Q: What are the two sequences?

A: The target is an ACT domain-containing protein from an Oscillospiraceae bacterium: MFVKQVSVFLENKAGKLGNITGILRKEKIDIRAFSIADTTEFGILRLIVKEPERAVDVLRNADMTAQLNEVLVAVMPDKIGSFDEVVRPICEAGIDIKYLYSFIGEKEATGRIAICADDMKKAYAVLKEHGCEISEQEDI

The binder starts as this nanobody: QVQLVETGGGLVQPGGSLRLSCTASGFTFSNYFMTWYRQAPGKQRELVAVIFEDGSVTNYTDSVRGRFTISRDNTKNMVYLQMNSLKPEDTAVYYCNVELSDSWGQGTQVTVSS

The two are predicted to dock like this:
């Protein structure tokens, strides 16, 4: 089962990012995880929030280009090797990881990462067979 | 490996129309946003349009907004650029690209001239 990620197109990254965070703060939308990927001409801000549909609506009403995508959210216990235990089964199954990023402000005992892979259903099955805990949207 | 093949360019008079096509392979096409760029002689390559994964979200550079339309067909692994009301300043080699990759095709030449 997948979590919805908000993806936002950034033309003028410095000005747009500040606008986006301000809008989300005013709307009381807490950012659970984020990542930014960029080129010289534009960037993509990726966000995990509790209310992804509302976040997209708010951003679109502010003339931002935004959409929803699906990602896996894997739980990593806070111990050495937990990241490898999540990533390695996916890689050994021959699945390309498109990107991944960590959650912020997690409790000390656990962490979570968002994963986008080339074959999401197969990646989910591989992680479940490996005993990895996968978060649902309501766990965000 | 990522392969991108652009077609549909040609010579057209001002005010005319062209439809560019991009055939993509070597990756799961429906998982990636796609872009069109153009490069005029002696100029830097510039972004023209972007289309997100499911085709419902698009954006354009200001100089083409209202005249160009980007679209995609995820069943055929194709991206299109419908270019209407063409102007001489639209003359360039047009390239498609996948997200933030450094993989480029040969491009397709568009020439707008009387």
């Amino acid at each position: 089962m997948f979590v919805k990620q908000v993806s936002v197109f950034l033309e003028n990254k410095a000005g747009k990012l500040g606008n986006i965070t301000g809008i989300l703060r005013k709307e009381k939308i807490d950012i659970r995880a984020f990542s930014i990927a960029d080129t010289t001409e534009f960037g993509i801000l990726r966000l995990i929030v509790k209310e992804p549909e509302r976040a997209v609506d708010v951003l679109r009403n502010a003339d931002m280009t935004a959409q929803l995508n699906e990602v896996l959210v894997a739980v990593m216990p806070d111990k050495i090797g937990s990241f490898d235990e999540v990533v390695r089964p996916i890689c050994e199954a021959g699945i390309d990881i498109k990107y991944l990023y960590s959650f912020i402000g997690e409790k000390e005992a656990t962490g979570r990462i968002a994963i986008c892979a080339d074959d999401m259903k197969k990646a989910y099955a591989v992680l479940k067979e490996h005993g990895c805990e996968i978060s649902e949207q309501e766990d965000i | 490996q990522v392969q991108l093949v652009e077609t549909g360019g040609g010579l057209v008079q001002p005010g005319g129309s062209l439809r560019l096509s991009c055939t993509a392979s070597g990756f799961t096409f429906s998982n990636y946003f796609m872009t069109w760029y153009r490069q005029a002689p002696g100029k830097q390559r510039e972004l023209v349009a972007v289309i997100f994964e499911d085709g419902s979200v698009t954006n354009y550079t200001d100089s083409v907004r209202g005249r160009f339309t980007i679209s995609r067909d995820n069943t055929k692994n194709m991206v299109y650029l419908q270019m209407n009301s063409l102007k001489p300043e639209d003359t360039a080699v047009y390239y498609c690209n996948v997200e933030l990759s450094d993989s480029w095709g040969q491009g397709t030449q568009v020439t707008v001239s009387s």

Residues are numbered sequentially along each chain, not by an antibody scheme. All structures and binding outcomes here are computed, not measured.

Q: What is the site?

A: Mostly target strands, bearing hydrophobic Phe9, Phe42 and Ile44, polar Gln67, and charged Glu11, Arg46 and Lys98. Loop residue Thr65 and helix residue Arg60 also belong to it. The starting nanobody, our initial working design, cannot be placed reliably on the target.

Q: What do the binder mutations Phe52Trp in CDR2 and Glu99Phe in CDR3 do?

A: The modelled interaction gets weaker. One aromatic ring grows and another replaces an acid, but with neither design reliably docked, contacts cannot explain why.

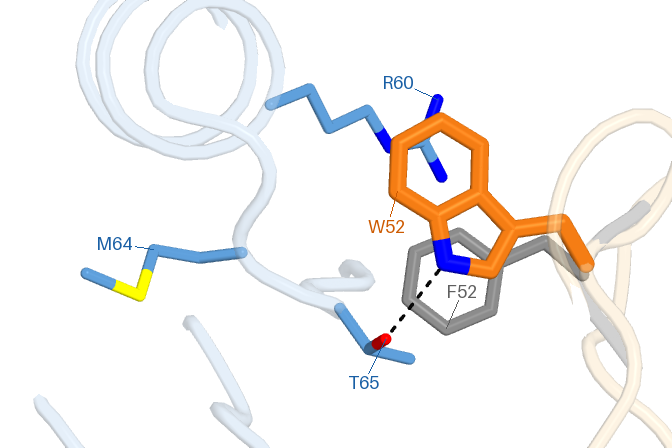
Phe52Trp near target Arg60, Met64 and Thr65, with the old binder overlaid on the new pose; in close-ups, old side chains are gray, new ones orange and target residues blue. These views use one predicted model apiece and draw its polar contacts as dashes; the text counts only contacts that most of the models share.

Q: And Phe52Trp with Glu53Arg?

A: This candidate is a poorer predicted binder. It enlarges the ring and reverses the neighbouring CDR2 charge, and its placement stays uncertain.

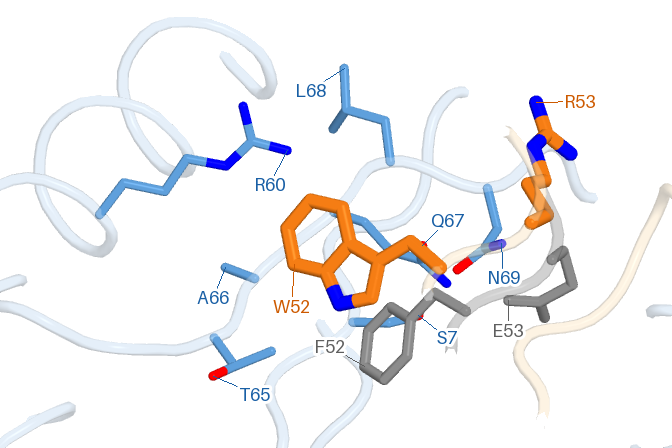
Phe52Trp and Glu53Arg near target Ser7, Arg60 and Gln67.

Q: What about Val57Tyr, also in CDR2?

A: It is expected to hurt. A large aromatic replaces a compact branched side chain, again with no dependable pose to interpret.

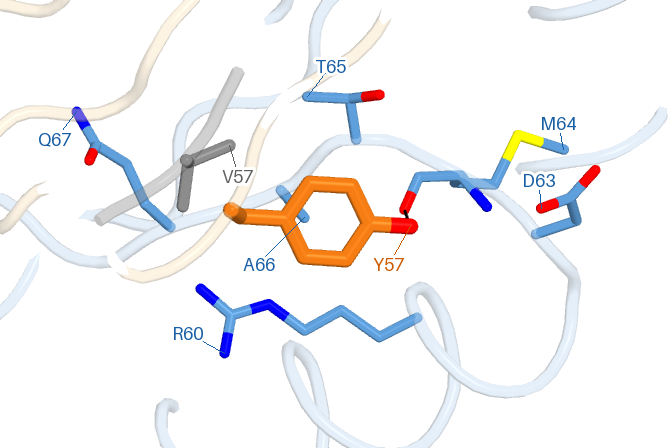
Val57Tyr near target Arg60, Thr65, Ala66 and Gln67.

Q: Tyr32Phe in CDR1, with Phe52Tyr?

A: The candidate is less likely to bind, by the model. One ring loses a hydroxyl and another gains one, and the docking remains unresolved.

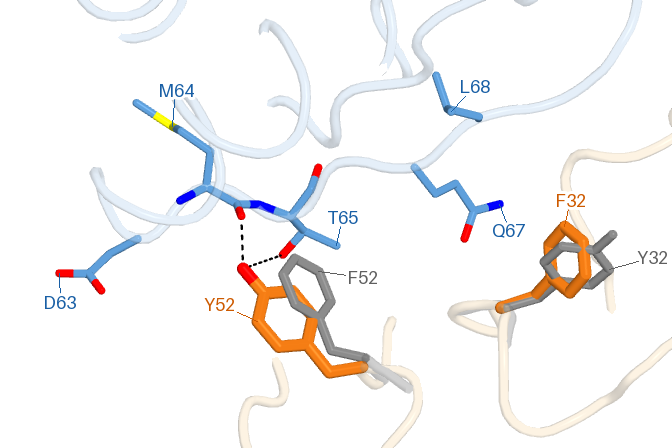
Tyr32Phe and Phe52Tyr near target Asp63, Thr65 and Gln67, with the old binder overlaid on the new pose.

Q: How does Val57Ala fare?

A: The modelled interaction gets much stronger, and this becomes the working design. A credible pose appears, with Ala57 grazing target Thr65 and Ala66 while the backbone of binder Thr58 hydrogen-bonds to Thr65. Since neither valine nor tyrosine gives such a pose, a small side chain probably lets CDR2 lie close against the target.

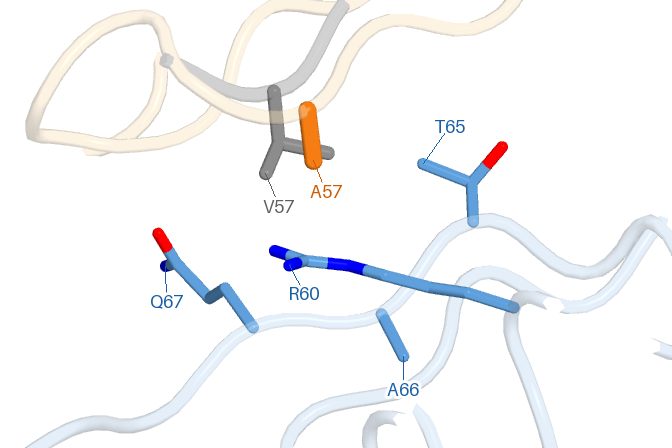
Val57Ala near target Arg60, Thr65, Ala66 and Gln67.

Q: What of Thr35Ile in CDR1 and Thr58Val in CDR2?

A: They make a poorer predicted binder. Ile35 presses against target Phe42, which threonine only brushed, but Val58 loses the backbone hydrogen bond to Thr65. In the framework, binder Arg65 loses its salt bridge to target Glu11, and Leu47 its packing with target Glu41. These losses may outweigh the added hydrophobic contact.

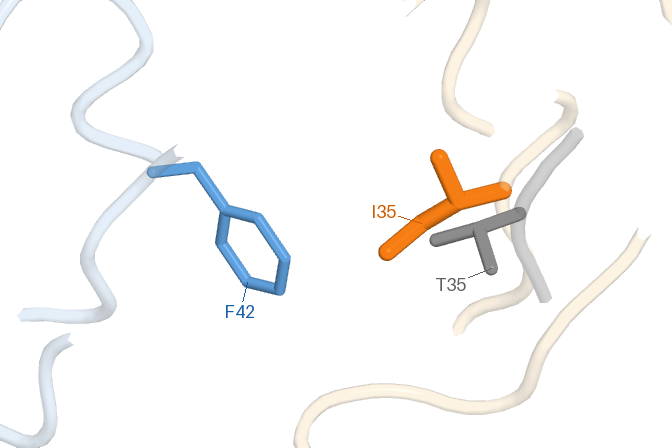
Thr35Ile beside target Phe42.

Q: Phe52Asp with Leu100Ser in CDR3?

A: This candidate is far less likely to bind, by the model, and has no trustworthy pose. In the working design, Phe52 rests on target Ser7, Phe9, Ile44, Ala66 and Gln67, while Leu100 covers Ala37, Thr39 and Phe42. Small polar replacements probably cannot cover these patches, though either mutation could be responsible.

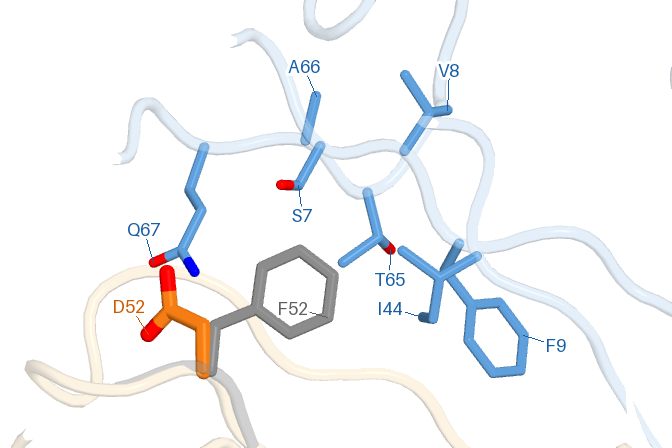
Phe52Asp overlaid on the earlier design's pose, near target Ser7, Phe9, Ile44 and Gln67.

Q: And Ala57Val with Leu100Gly?

A: The modelled interaction gets much weaker, and the pose is lost. Valine restores the starting bulk beside target Thr65 and Ala66, while glycine removes the side chain lying on Phe42. Valine alone already fares poorly, so the cost of glycine is unknown.

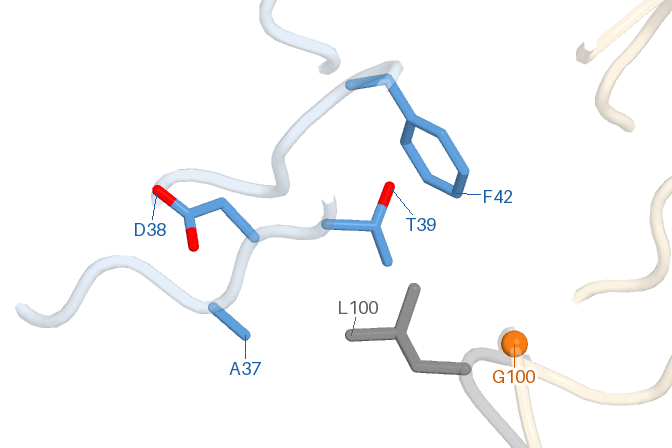
Leu100Gly overlaid on the earlier design's pose, near target Ala37, Thr39 and Phe42.

Q: What does Asn59Ile in CDR2 do alone?

A: It is expected to hurt greatly. Asn59 lies against target Phe9 and hydrogen-bonds to Thr65; with isoleucine, the nanobody no longer docks convincingly. A purely hydrophobic side chain may suit this partly polar spot badly.

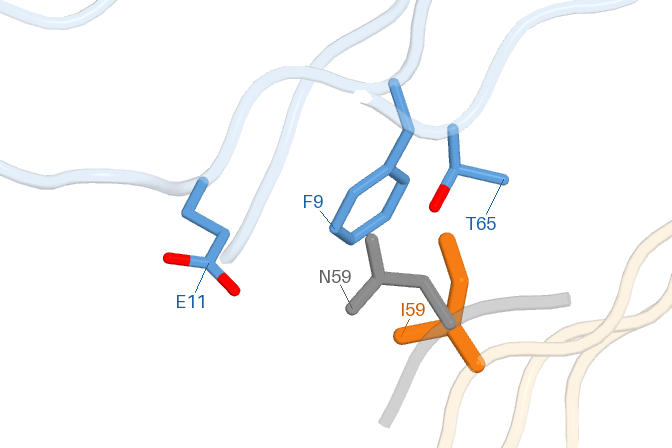
Asn59Ile near target Phe9, Glu11 and Thr65.

Q: How about Phe52Met and Asp54Val in CDR2?

A: The result is a poorer predicted binder. Met52 keeps target Ile44 and Gln67 but gives up Ser7, Phe9 and Ala66. Val54 gains a backbone hydrogen bond to Gln67, which aspartate hardly reached, while binder Asn31 loses its bond to target Lys98, and binder Asp62 its salt bridge to Lys13. A flexible methionine may cover the strands less well than a flat ring.

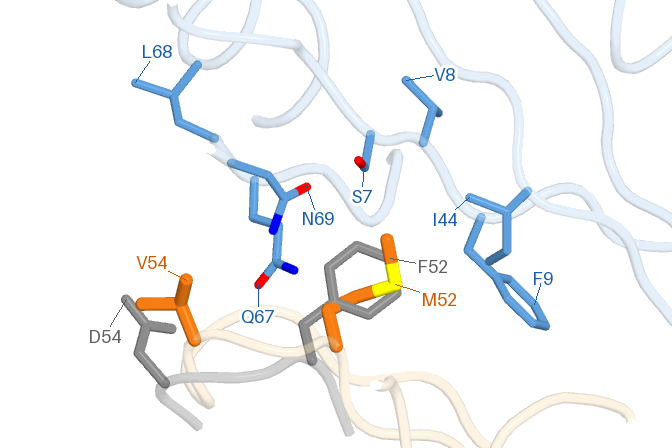
Phe52Met and Asp54Val near target Ser7, Phe9, Ile44 and Gln67.

Q: Tyr32Asn in CDR1, with Ser56Arg in CDR2?

A: The modelled interaction gets stronger, and both mutations join the working design. Tyr32 leaned on target Lys98, whereas Asn32 hydrogen-bonds to it, a natural role for an amide beside lysine. Ser56 skimmed Arg60 and Gln67; Arg56 has no lasting partner, and binder Phe52 slips off Ala66. The new bond is a plausible cause, but neither mutation is tested alone.

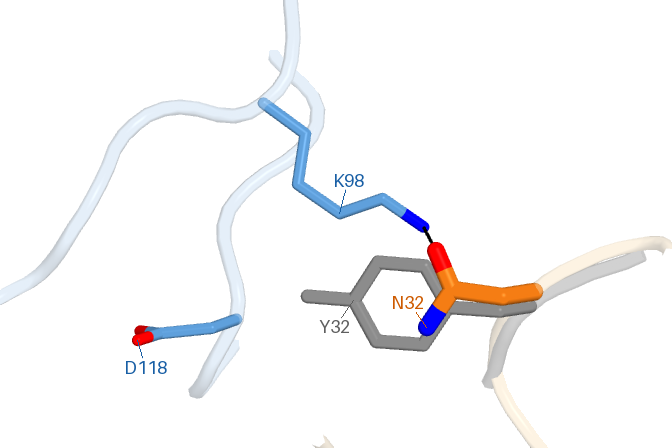
Tyr32Asn near target Lys98 and Asp118.

Q: What about Phe33Ile in CDR1 with Asn59Thr?

A: Predicted binding is about the same, and the working design stays. Ile33 keeps target Ile44 but loses Phe42; Thr59 keeps Phe9 but loses the hydrogen bond to Thr65. Binder Phe52 shifts from Ile44 toward Val8 and Thr65, and Glu99 now touches Ile44, which may compensate. The hydrogen bond at 59 thus seems dispensable here, although threonine is still polar.

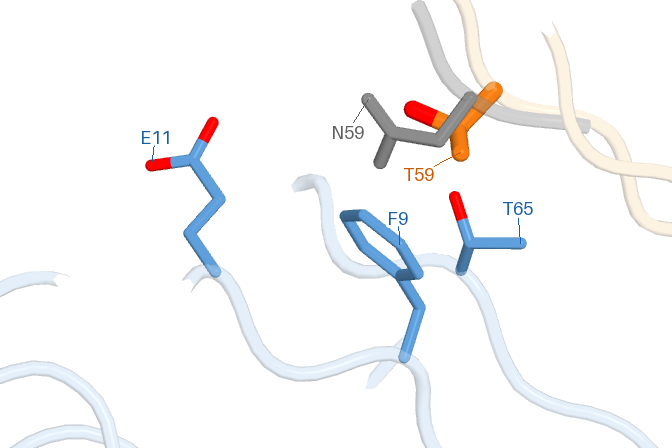
Asn59Thr near target Phe9, Glu11 and Thr65.

Q: And Ala57Arg with Glu99Asp?

A: The candidate is a far poorer predicted binder, without a reliable pose. Arginine brings bulk where alanine just meets target Thr65, Ala66 and Gln67. Glu99 forms salt bridges with target Arg46 and Lys98, which the shorter aspartate may struggle to reach. Either could explain the drop.

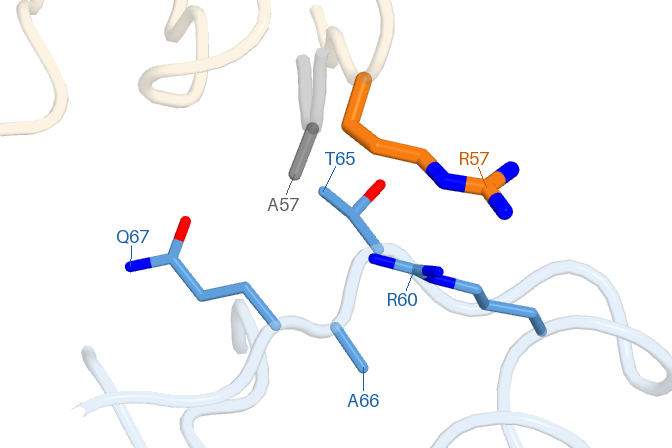
Ala57Arg near target Arg60, Thr65, Ala66 and Gln67.

Q: What happens with Phe52Tyr and Asp54Glu?

A: Together they are expected to hurt badly, and the docking becomes uncertain. In the working design, Asp54 now forms a salt bridge with target Arg60 and a backbone hydrogen bond to Gln67. Glutamate keeps the charge but adds length, while tyrosine adds a hydroxyl to the ring lying on Phe9 and Ile44. The fit may be too snug for one or both.

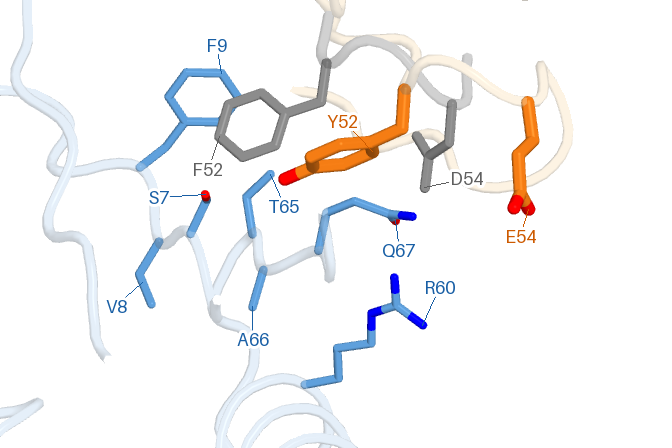
Phe52Tyr and Asp54Glu near target Phe9, Arg60 and Gln67.

Q: Asp54Lys with Asn59Gln?

A: The modelled interaction gets weaker. Gln59 preserves both contacts, with target Phe9 and Thr65. Lys54 still holds Gln67 but loses the salt bridge to Arg60, the likelier cause. New contacts from binder Asn31 to target Asp118 and from Val50 to Phe42 apparently do not make up for it.

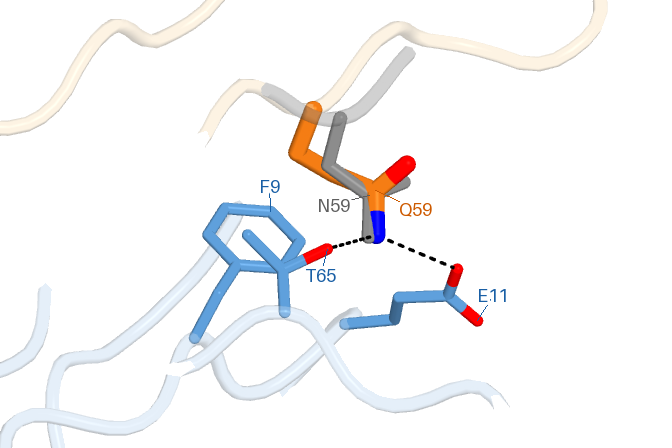
Asn59Gln near target Phe9, Glu11 and Thr65.

Q: And Val50Met with Gly55Pro, both in CDR2?

A: This candidate is much more likely to bind, by the model, and becomes the working design. Met50 sits against target Phe9, as valine did, and position 55 has no persistent contact before or after. Binder Phe52, however, gains target Val8 and Thr65. Methionine may fill the space better and proline may stiffen the loop, but the contacts alone do not explain so large a gain.

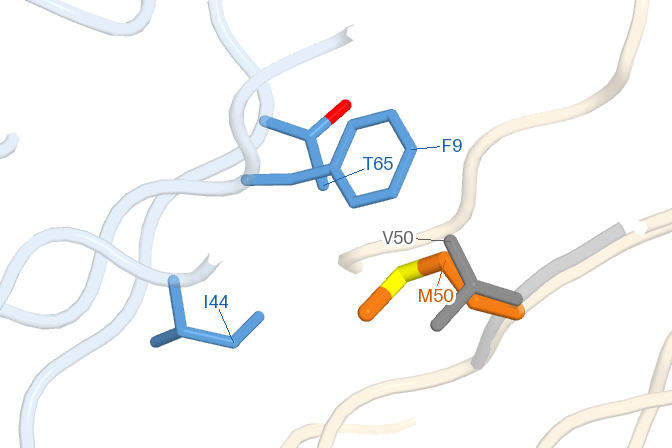
Val50Met near target Phe9, Ile44 and Thr65.

Q: Which design is best overall?

A: That one, a far better predicted binder than the start, with a confidently modelled interface. It carries Tyr32Asn, Val50Met, Gly55Pro, Ser56Arg and Val57Ala: QVQLVETGGGLVQPGGSLRLSCTASGFTFSNNFMTWYRQAPGKQRELVAMIFEDPRATNYTDSVRGRFTISRDNTKNMVYLQMNSLKPEDTAVYYCNVELSDSWGQGTQVTVSS

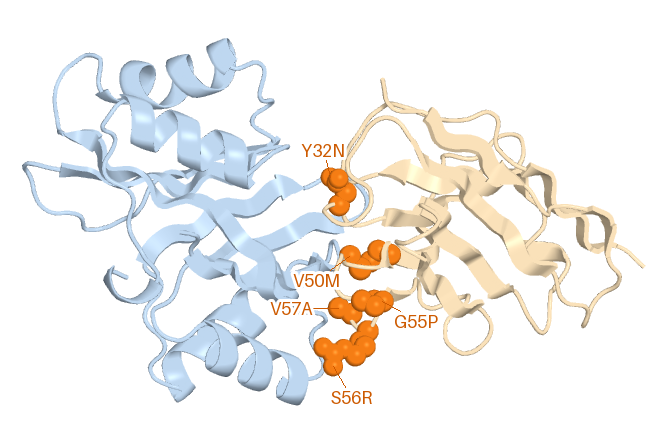
The final complex, with the target pale blue, the binder pale orange and side chains that differ from the start as orange spheres.

Q: What does this target want from a binder?

A: The predictions favor hydrophobic cover for target Phe9, Phe42 and Ile44, supplied by binder Phe33, Leu47, Met50, Phe52 and Leu100. No candidate replacing Phe52 improves, though each also carries another mutation. They favor a CDR2 lying close to the target, with small Ala57, polar residue 59, and backbone hydrogen bonds from Glu53 and Asp54 to Gln67 and from Thr58 to Thr65. Pro55 may help hold that shape.

Around this core they favor matched polar partners: binder Asp54 for target Arg60, Glu99 for Arg46 and Lys98, Asn32 for Lys98, and Arg65 for Glu11. Some like charges remain, with binder Arg56 near Arg60 and Asp62 near Glu11, so not every retained residue need be helping.

The clearest things to avoid, by the predictions, are bulk at 57 and isoleucine at 59. Paired mutations also caution against stripping Leu100, shortening Glu99 or replacing Asp54.